Designing a nanobody against a Flavobacterium adhesin head domain protein

The site on this target, an auto-transporter adhesin head GIN domain-containing protein from Flavobacterium, mixes polar and nonpolar chemistry. Its strands and loops set asparagine, serine, threonine and basic side chains among proline, isoleucine and aromatic rings. A binder has to cover the nonpolar patches while making up for the water it strips from their polar neighbours. All structures and outcomes here are computed predictions, and experiments might show otherwise.

Target sequence: MKLKILLLFLFISITARSQETMTFKAKNYKATSVWNFITPNYALTNEVKVQIAKTENGGILKLSAATTNTNFILSGTVYVYLSDNSFISCTDKGIFENSQNTLNSYFVFTAAEMTKLKQSNIASIRFNIKGTSNDFSSQTGNFTAINKQSNFTMTHTNSKNTFDTVKEISSLYL

Starting nanobody (VHH) sequence: QVQLVESGGGLVQAGGSLRLSCAASGSTDDILMMGWYRQAPGKQRELVAAIVVGGIINYADSVKGRFTLSRDNAKNTVYLQMNSLKPEDTAVYYCNVFTDRRYWGQGTQVTVSS

Co-folded model of the target and the binder:
Amino acid sequence: MKLKILLLFLFISITARSQETMTFKAKNYKATSVWNFITPNYALTNEVKVQIAKTENGGILKLSAATTNTNFILSGTVYVYLSDNSFISCTDKGIFENSQNTLNSYFVFTAAEMTKLKQSNIASIRFNIKGTSNDFSSQTGNFTAINKQSNFTMTHTNSKNTFDTVKEISSLYL
Amino acid sequence: QVQLVESGGGLVQAGGSLRLSCAASGSTDDILMMGWYRQAPGKQRELVAAIVVGGIINYADSVKGRFTLSRDNAKNTVYLQMNSLKPEDTAVYYCNVFTDRRYWGQGTQVTVSS
């Protein structure tokens, strides 16, 4: 086993990262990696998955949370706070697909909002998980996902590191 | 290592008020969240209110407008002001702090009589 084989695997690994996609309404879109944002008040998993895709006229935000009850809905207005102290407000259009212990909800960005996302990193995302009228849980209410890598990974020594969301979102336009 | 000291629970009539406090000590430099959960008998523990780093406060829908969470940064203490209390608010209230791991207080009983 020679150094040439190792270099080939490293090269393939680098190029594979640019091929991530998101399926939305039966279409595939070029997307960022899935970011596990630390979500300190979501006690079930301490994290929420965040992914952004580029569309013809803007973008898609996908939020995914592990759950013990798929009757809960990640819904309501989502606020995306940027490191420049601005924010984007995403209206809830009722687009969700919950399956097998996961809440998945989709929100739409305009082209102008995608331009903001290419210029400033995401700092945090505020979202809501709605329960039934009498089924309150530690998994329902308002939550804040922070752009910090989850401490659940085997690389938790880097838990204070942030995701470079500008870089990944900008890469969707190359 | 974080230690939590809770206080302020008790018995109150419906419509009344209580103020809970939770003081955090130890390795408090990296606190990402301070807040409160509650658990009534036979029910799951539920999030009540939390302050997340950057000053963002999250409330359960059932307590919005009645409960107010605040933090004294100098004392690493979080307060839950509970107004217009209802019998449904009866529960053990747990302080919760998140750093790189989650810490729970021992809980303080709140009982709201009709």

Residues are numbered sequentially along each chain, without an antibody numbering scheme. In the starting model, the binder's CDR1 and CDR3 gather around target I38 and P40, its CDR2 lies against the strands bearing target R126, T144 and I146, and its framework meets target N41 and the loop from F136 to S138. Each variant is made from the parent sequence, meaning the best design so far, and is compared with it.

The first variant changes binder CDR2, with I to N at position 56 and N to D at position 58. In the presence of these edits, predicted binding to the target appears enhanced. Binder N56 rests against target R126, as the isoleucine does. Binder D58 stays against target N142 but exchanges a hydrogen bond to target T144 for a salt bridge with R126, while binder Q44 and E46 lose touch with target S137. Pairing an acid with the arginine is a plausible source of the gain, though neither edit is tested alone here. Both enter the parent sequence.

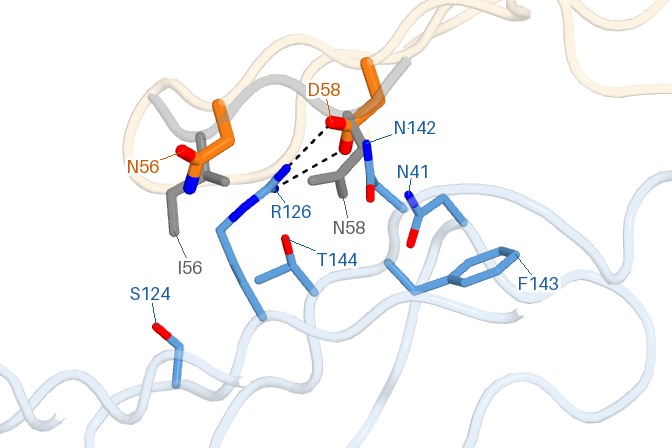
I to N at position 56 and N to D at position 58 near target R126, N142 and T144, with old side chains gray, new ones orange and target residues blue. The close-ups each come from a single predicted structure, whose polar contacts are dashed; the description keeps to bonds found in a majority of the models.

With N to Q at position 56 and D to V at position 100, the modelled complex seems more loosely bound. The longer amide of binder Q56 hydrogen bonds to target R126, and binder D58 gains a bond to target N41. In CDR3, binder D100 only grazes target F152, and the valine similarly brushes target N151, T157 and N158. These contacts do not explain the loss, and neither edit is kept.

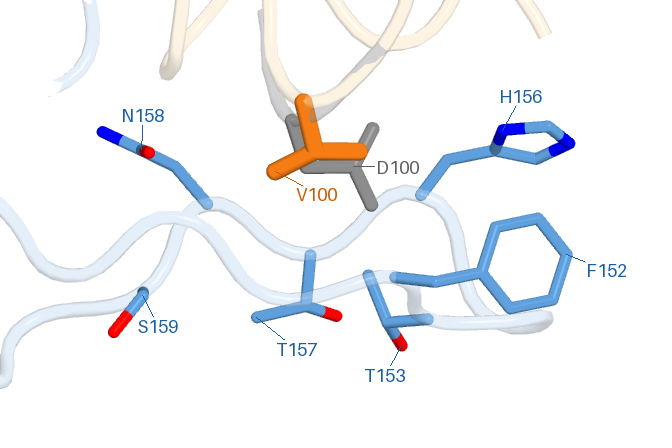
D to V at position 100, near target F152, T157 and N158.

Y to S at position 59, in CDR2, is a predicted gain for binding. The tyrosine has no consistent target contact in the parent sequence, whereas binder S59 forms a backbone-to-backbone hydrogen bond with target N142. Since that bond uses no side chain, the smaller residue may help by letting the main chain settle. Elsewhere, binder L47 gains contact with target N41 and binder N56 with target Y81. Binder Y37 moves its hydrogen bond from the backbone of target N41 to the side chain and leaves target A43, while binder V52 leaves target P40. The edit is carried forward.

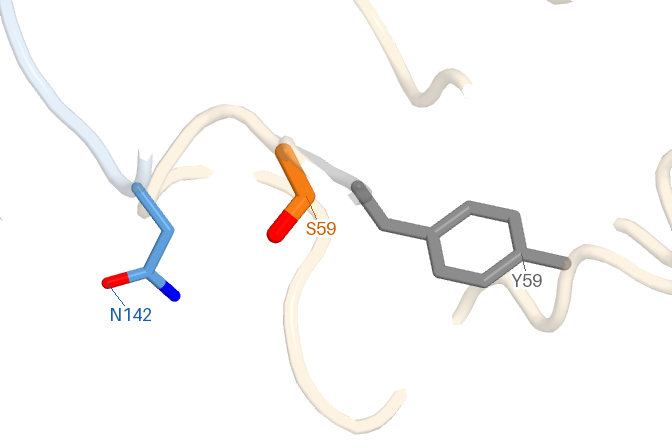
Y to S at position 59, beside target N142.

According to the structural model, N to I at position 56 together with R to Y at position 102 greatly decreases binding to the target. In the parent sequence, binder N56 now lies against target Y81 and T144, and binder R102 in CDR3 hydrogen bonds to the backbone of target P40. The variant cannot be placed reliably on the target, so there are no new contacts to interpret. Either edit could be responsible, and both are dropped.

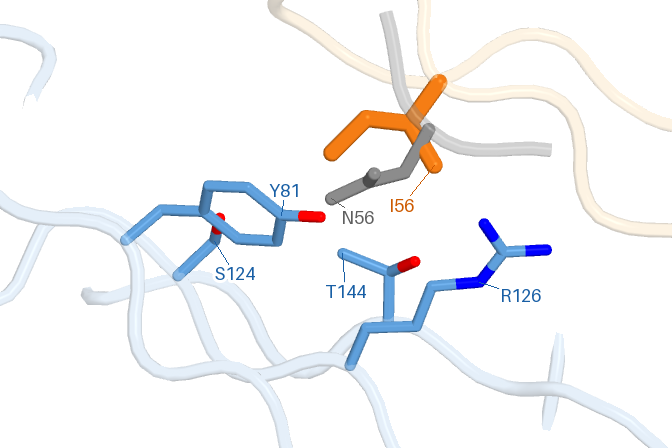
N to I at position 56, near target Y81, R126 and T144.

In the presence of L to V at position 32 and V to W at position 53, computed binding appears diminished. Binder V32 in CDR1 retains the leucine's contact with target K148 and adds target I146. Binder W53 in CDR2 touches that same isoleucine, as the valine does, so the large ring finds no new partner. The contacts give no clear reason for the decline, and the parent sequence stands.

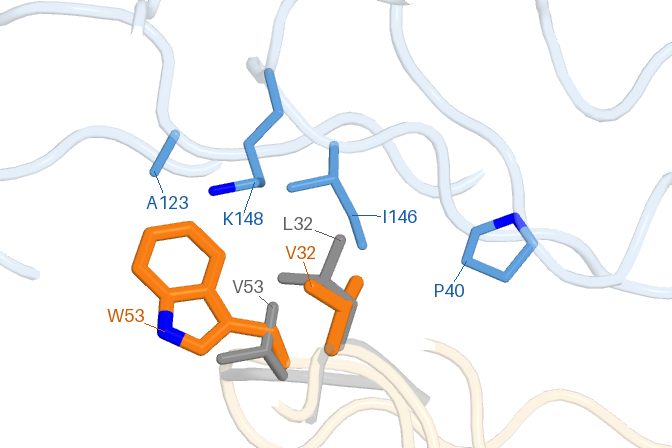
L to V at position 32 and V to W at position 53, near target P40, I146 and K148.

With N to V at position 56 alone, the modelled complex seems far more loosely bound. The valine sits against target R126, giving up the asparagine's contacts with target Y81 and T144. Valine and isoleucine are both nonpolar and branched close to the backbone, and may suit this partly polar surface less well than a short amide. Length could matter too, given the glutamine variant, although that carries a second edit. Binder N56 stays.

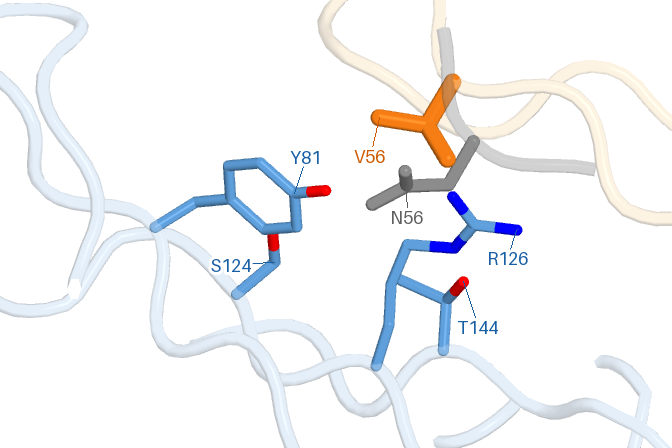
N to V at position 56, among target Y81, S124, R126 and T144.

V to I at position 52, in CDR2, is predicted to be roughly binding-neutral. Binder I52 keeps the valine's contacts with target T144 and I146 and also reaches target P40. There appears to be room for the extra carbon but little reward for it, and the parent sequence keeps valine.

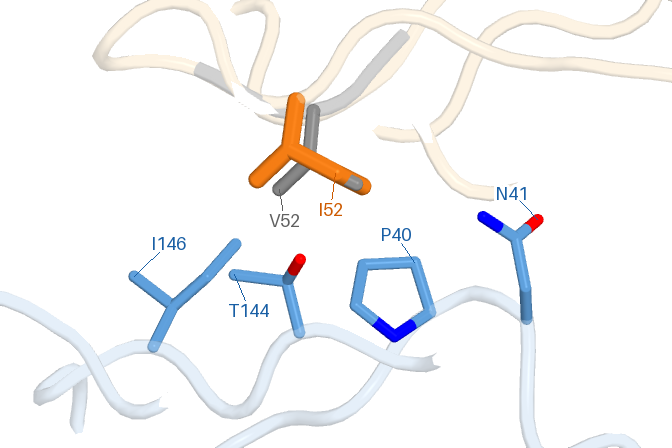
V to I at position 52, near target P40, T144 and I146.

According to the structural model, D to S at position 58 sharply decreases binding. In the current parent sequence, binder D58 no longer shows the salt bridge. It instead hydrogen bonds to target N41 and to both the side chain and backbone of target T144, while nestling against target N142 and F143. The serine variant has no dependable binding position. A short, neutral hydroxyl probably cannot bridge the target's loop and strand as the carboxylate does, and the edit is discarded.

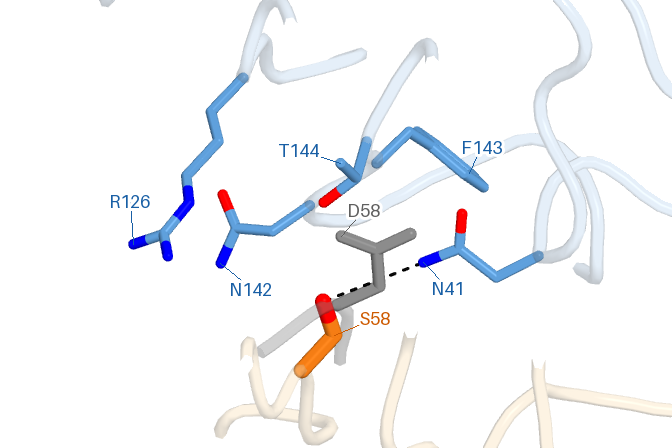
D to S at position 58, among target N41, N142, F143 and T144.

In the presence of R to N at position 102, predicted binding appears weaker. The arginine's hydrogen bond to the backbone of target P40 gives way to bonds from binder N102 to target N46 and to the backbone and side chain of target N41. The whole binder shifts, and its N96 also bonds to target N41. However, binder D58 loses its bond to that residue, binder L47 loses contact with it, and binder V53 leaves target I146. The new bonds seem to come at the expense of a better overall fit, and the edit is not kept.

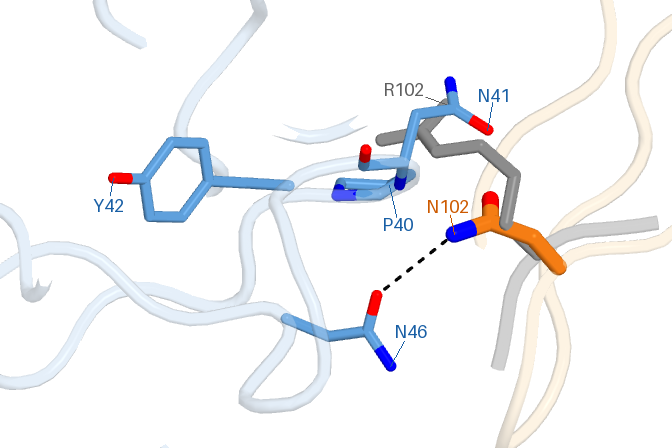
R to N at position 102, with the old binder laid onto the new pose, near target P40, N41 and N46.

With M to S at position 33, in CDR1, the modelled complex seems far more tightly bound. The methionine leans on target P40 and N41. Binder S33 still touches the proline and now hydrogen bonds to the asparagine. A small hydroxyl probably suits this spot because it gives the target's amide a polar partner, without the cost of immobilizing a long, flexible side chain. The edit joins the parent sequence.

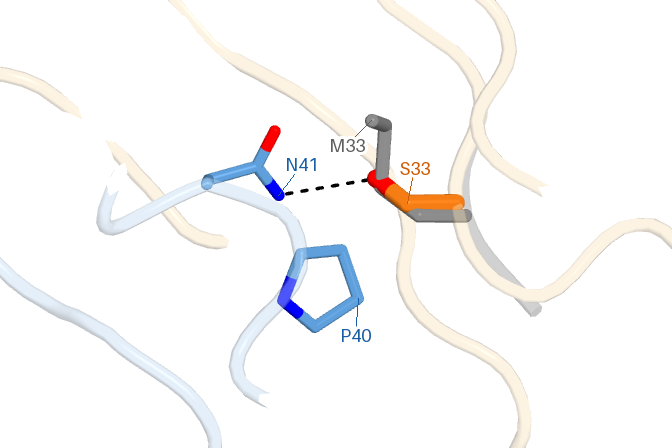
M to S at position 33, beside target P40 and N41.

V to F at position 53 is essentially binding-neutral in the prediction. Binder F53 maintains the valine's contact with target I146 and extends to target K148, while binder F98 loses contact with target I38. The two changes may offset each other, and the valine remains.

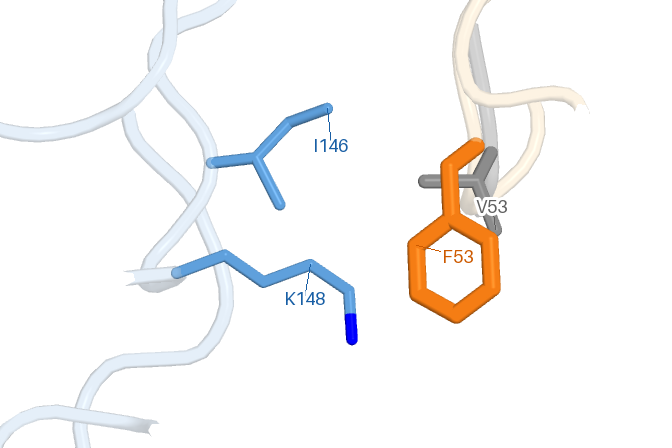
V to F at position 53, beside target I146 and K148.

According to the structural model, R to S at position 102 leaves binding about the same. The hydrogen bond to the backbone of target P40 disappears, and binder S102 finds no lasting partner. That bond therefore looks dispensable, at least alongside binder S33. This supports the idea that the asparagine variant suffers from its shifted fit more than from losing arginine. The parent sequence is unchanged.

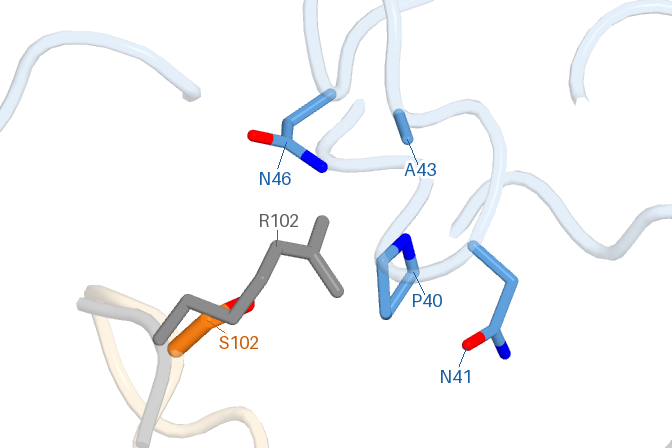
R to S at position 102, near target P40, N41, A43 and N46.

In the presence of A to M at position 50 and V to A at position 52, both in CDR2, computed binding appears greatly diminished. In the parent sequence, binder A50 just skims target N41, and binder V52 covers target T144 and I146. The model finds no convincing placement for the variant. Methionine may crowd the area around target N41, alanine may leave a gap over the strand, or both may happen. Neither edit is retained.

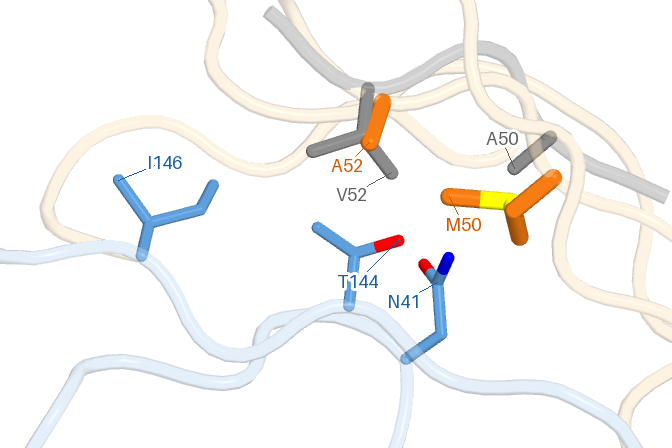
A to M at position 50 and V to A at position 52, near target N41, T144 and I146.

With I to L at position 57, in CDR2, the modelled complex seems about as tightly bound. Either residue hydrogen bonds to target R126 through the binder's backbone, which may be why the swap matters little. Binder D61 gains a hydrogen bond to target N142 and binder S62 meets target F136, with no evident benefit. The isoleucine stays.

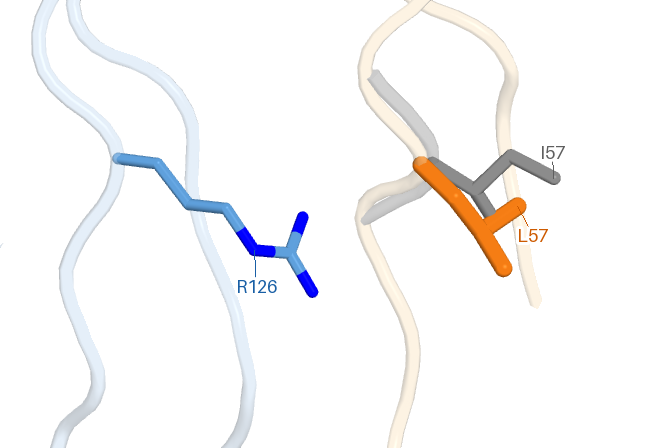
I to L at position 57, beside target R126.

S to A at position 33 combined with D to F at position 58 is a large predicted loss for binding. The edits remove the hydroxyl and carboxylate that bond to target N41, and put a bulky ring where the aspartate also bonds to target T144. The variant's position on the target is too uncertain to give contacts. Losing these polar partners is a likely cause, but each edit's share is unknown, and both are set aside.

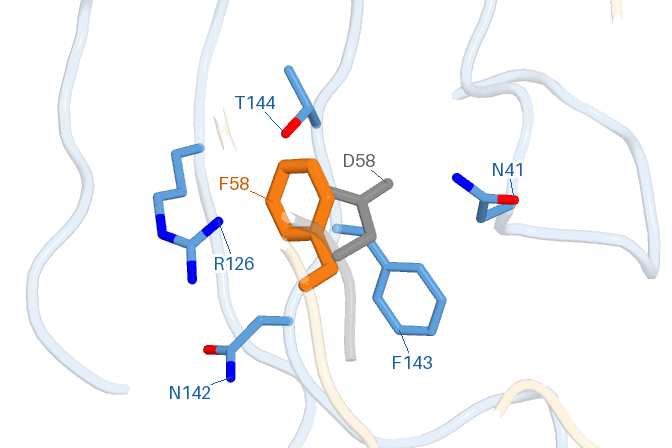
D to F at position 58, with the variant laid onto the earlier design's pose, near target N41, R126, F143 and T144.

According to the structural model, D to N at position 58 greatly decreases binding. The aspartate's bonds to target N41 and T144 have no counterpart to inspect, because this variant also lacks a trustworthy placement. Asparagine is nearly the same size, but it is uncharged and replaces a hydrogen bond acceptor with a donor, which points to the carboxylate itself as the important feature. The starting design does engage the target with binder N58, so the strictness of this preference may depend on the surrounding edits. The aspartate is kept.

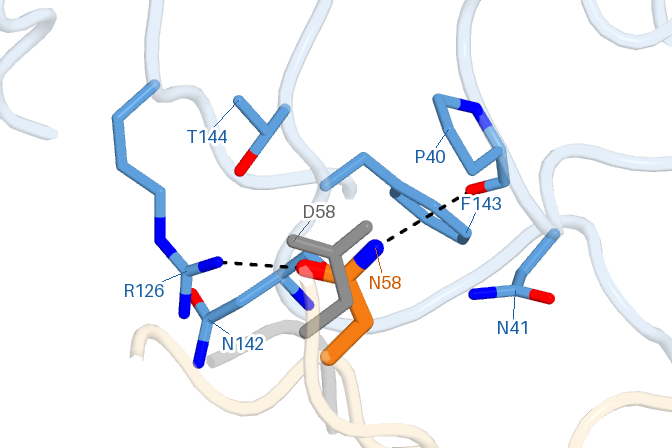
D to N at position 58, among target N41, R126, N142 and T144.

The best design overall carries M to S at position 33, I to N at position 56, N to D at position 58 and Y to S at position 59. It is predicted to bind far better than the starting design, and its interface is modelled with confidence.

Final sequence: QVQLVESGGGLVQAGGSLRLSCAASGSTDDILSMGWYRQAPGKQRELVAAIVVGGNIDSADSVKGRFTLSRDNAKNTVYLQMNSLKPEDTAVYYCNVFTDRRYWGQGTQVTVSS

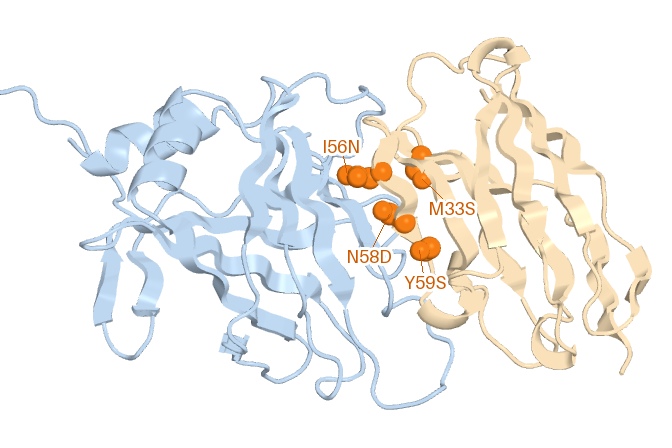
The whole final complex, with the target pale blue, the binder pale orange and the side chains that differ from the start as orange spheres.

The predictions favor a binder that meets target N41 and the strand from N142 to T144 with compact polar residues. On the binder, that means aspartate at position 58 to bridge the two, serine at position 33 to join Y37 in bonding to target N41, serine at position 59 where the backbones pair, and asparagine at position 56 against target Y81 and T144. Around this centre, binder L32, L47, V52, V53 and F98 cover target I38, P40, F143 and I146 with nonpolar side chains, and binder E46 bonds to the backbone of target S137 and S138.

The models tolerate isoleucine at binder position 52, phenylalanine at 53, leucine at 57 and serine at 102, without rewarding them. They disfavor every tested replacement of binder D58, valine at position 56, asparagine at 102 and, as a pair, enlarging position 50 while shrinking 52. Added contacts alone are a poor guide here, and the predictions favor edits that preserve the polar fit around target N41 and T144.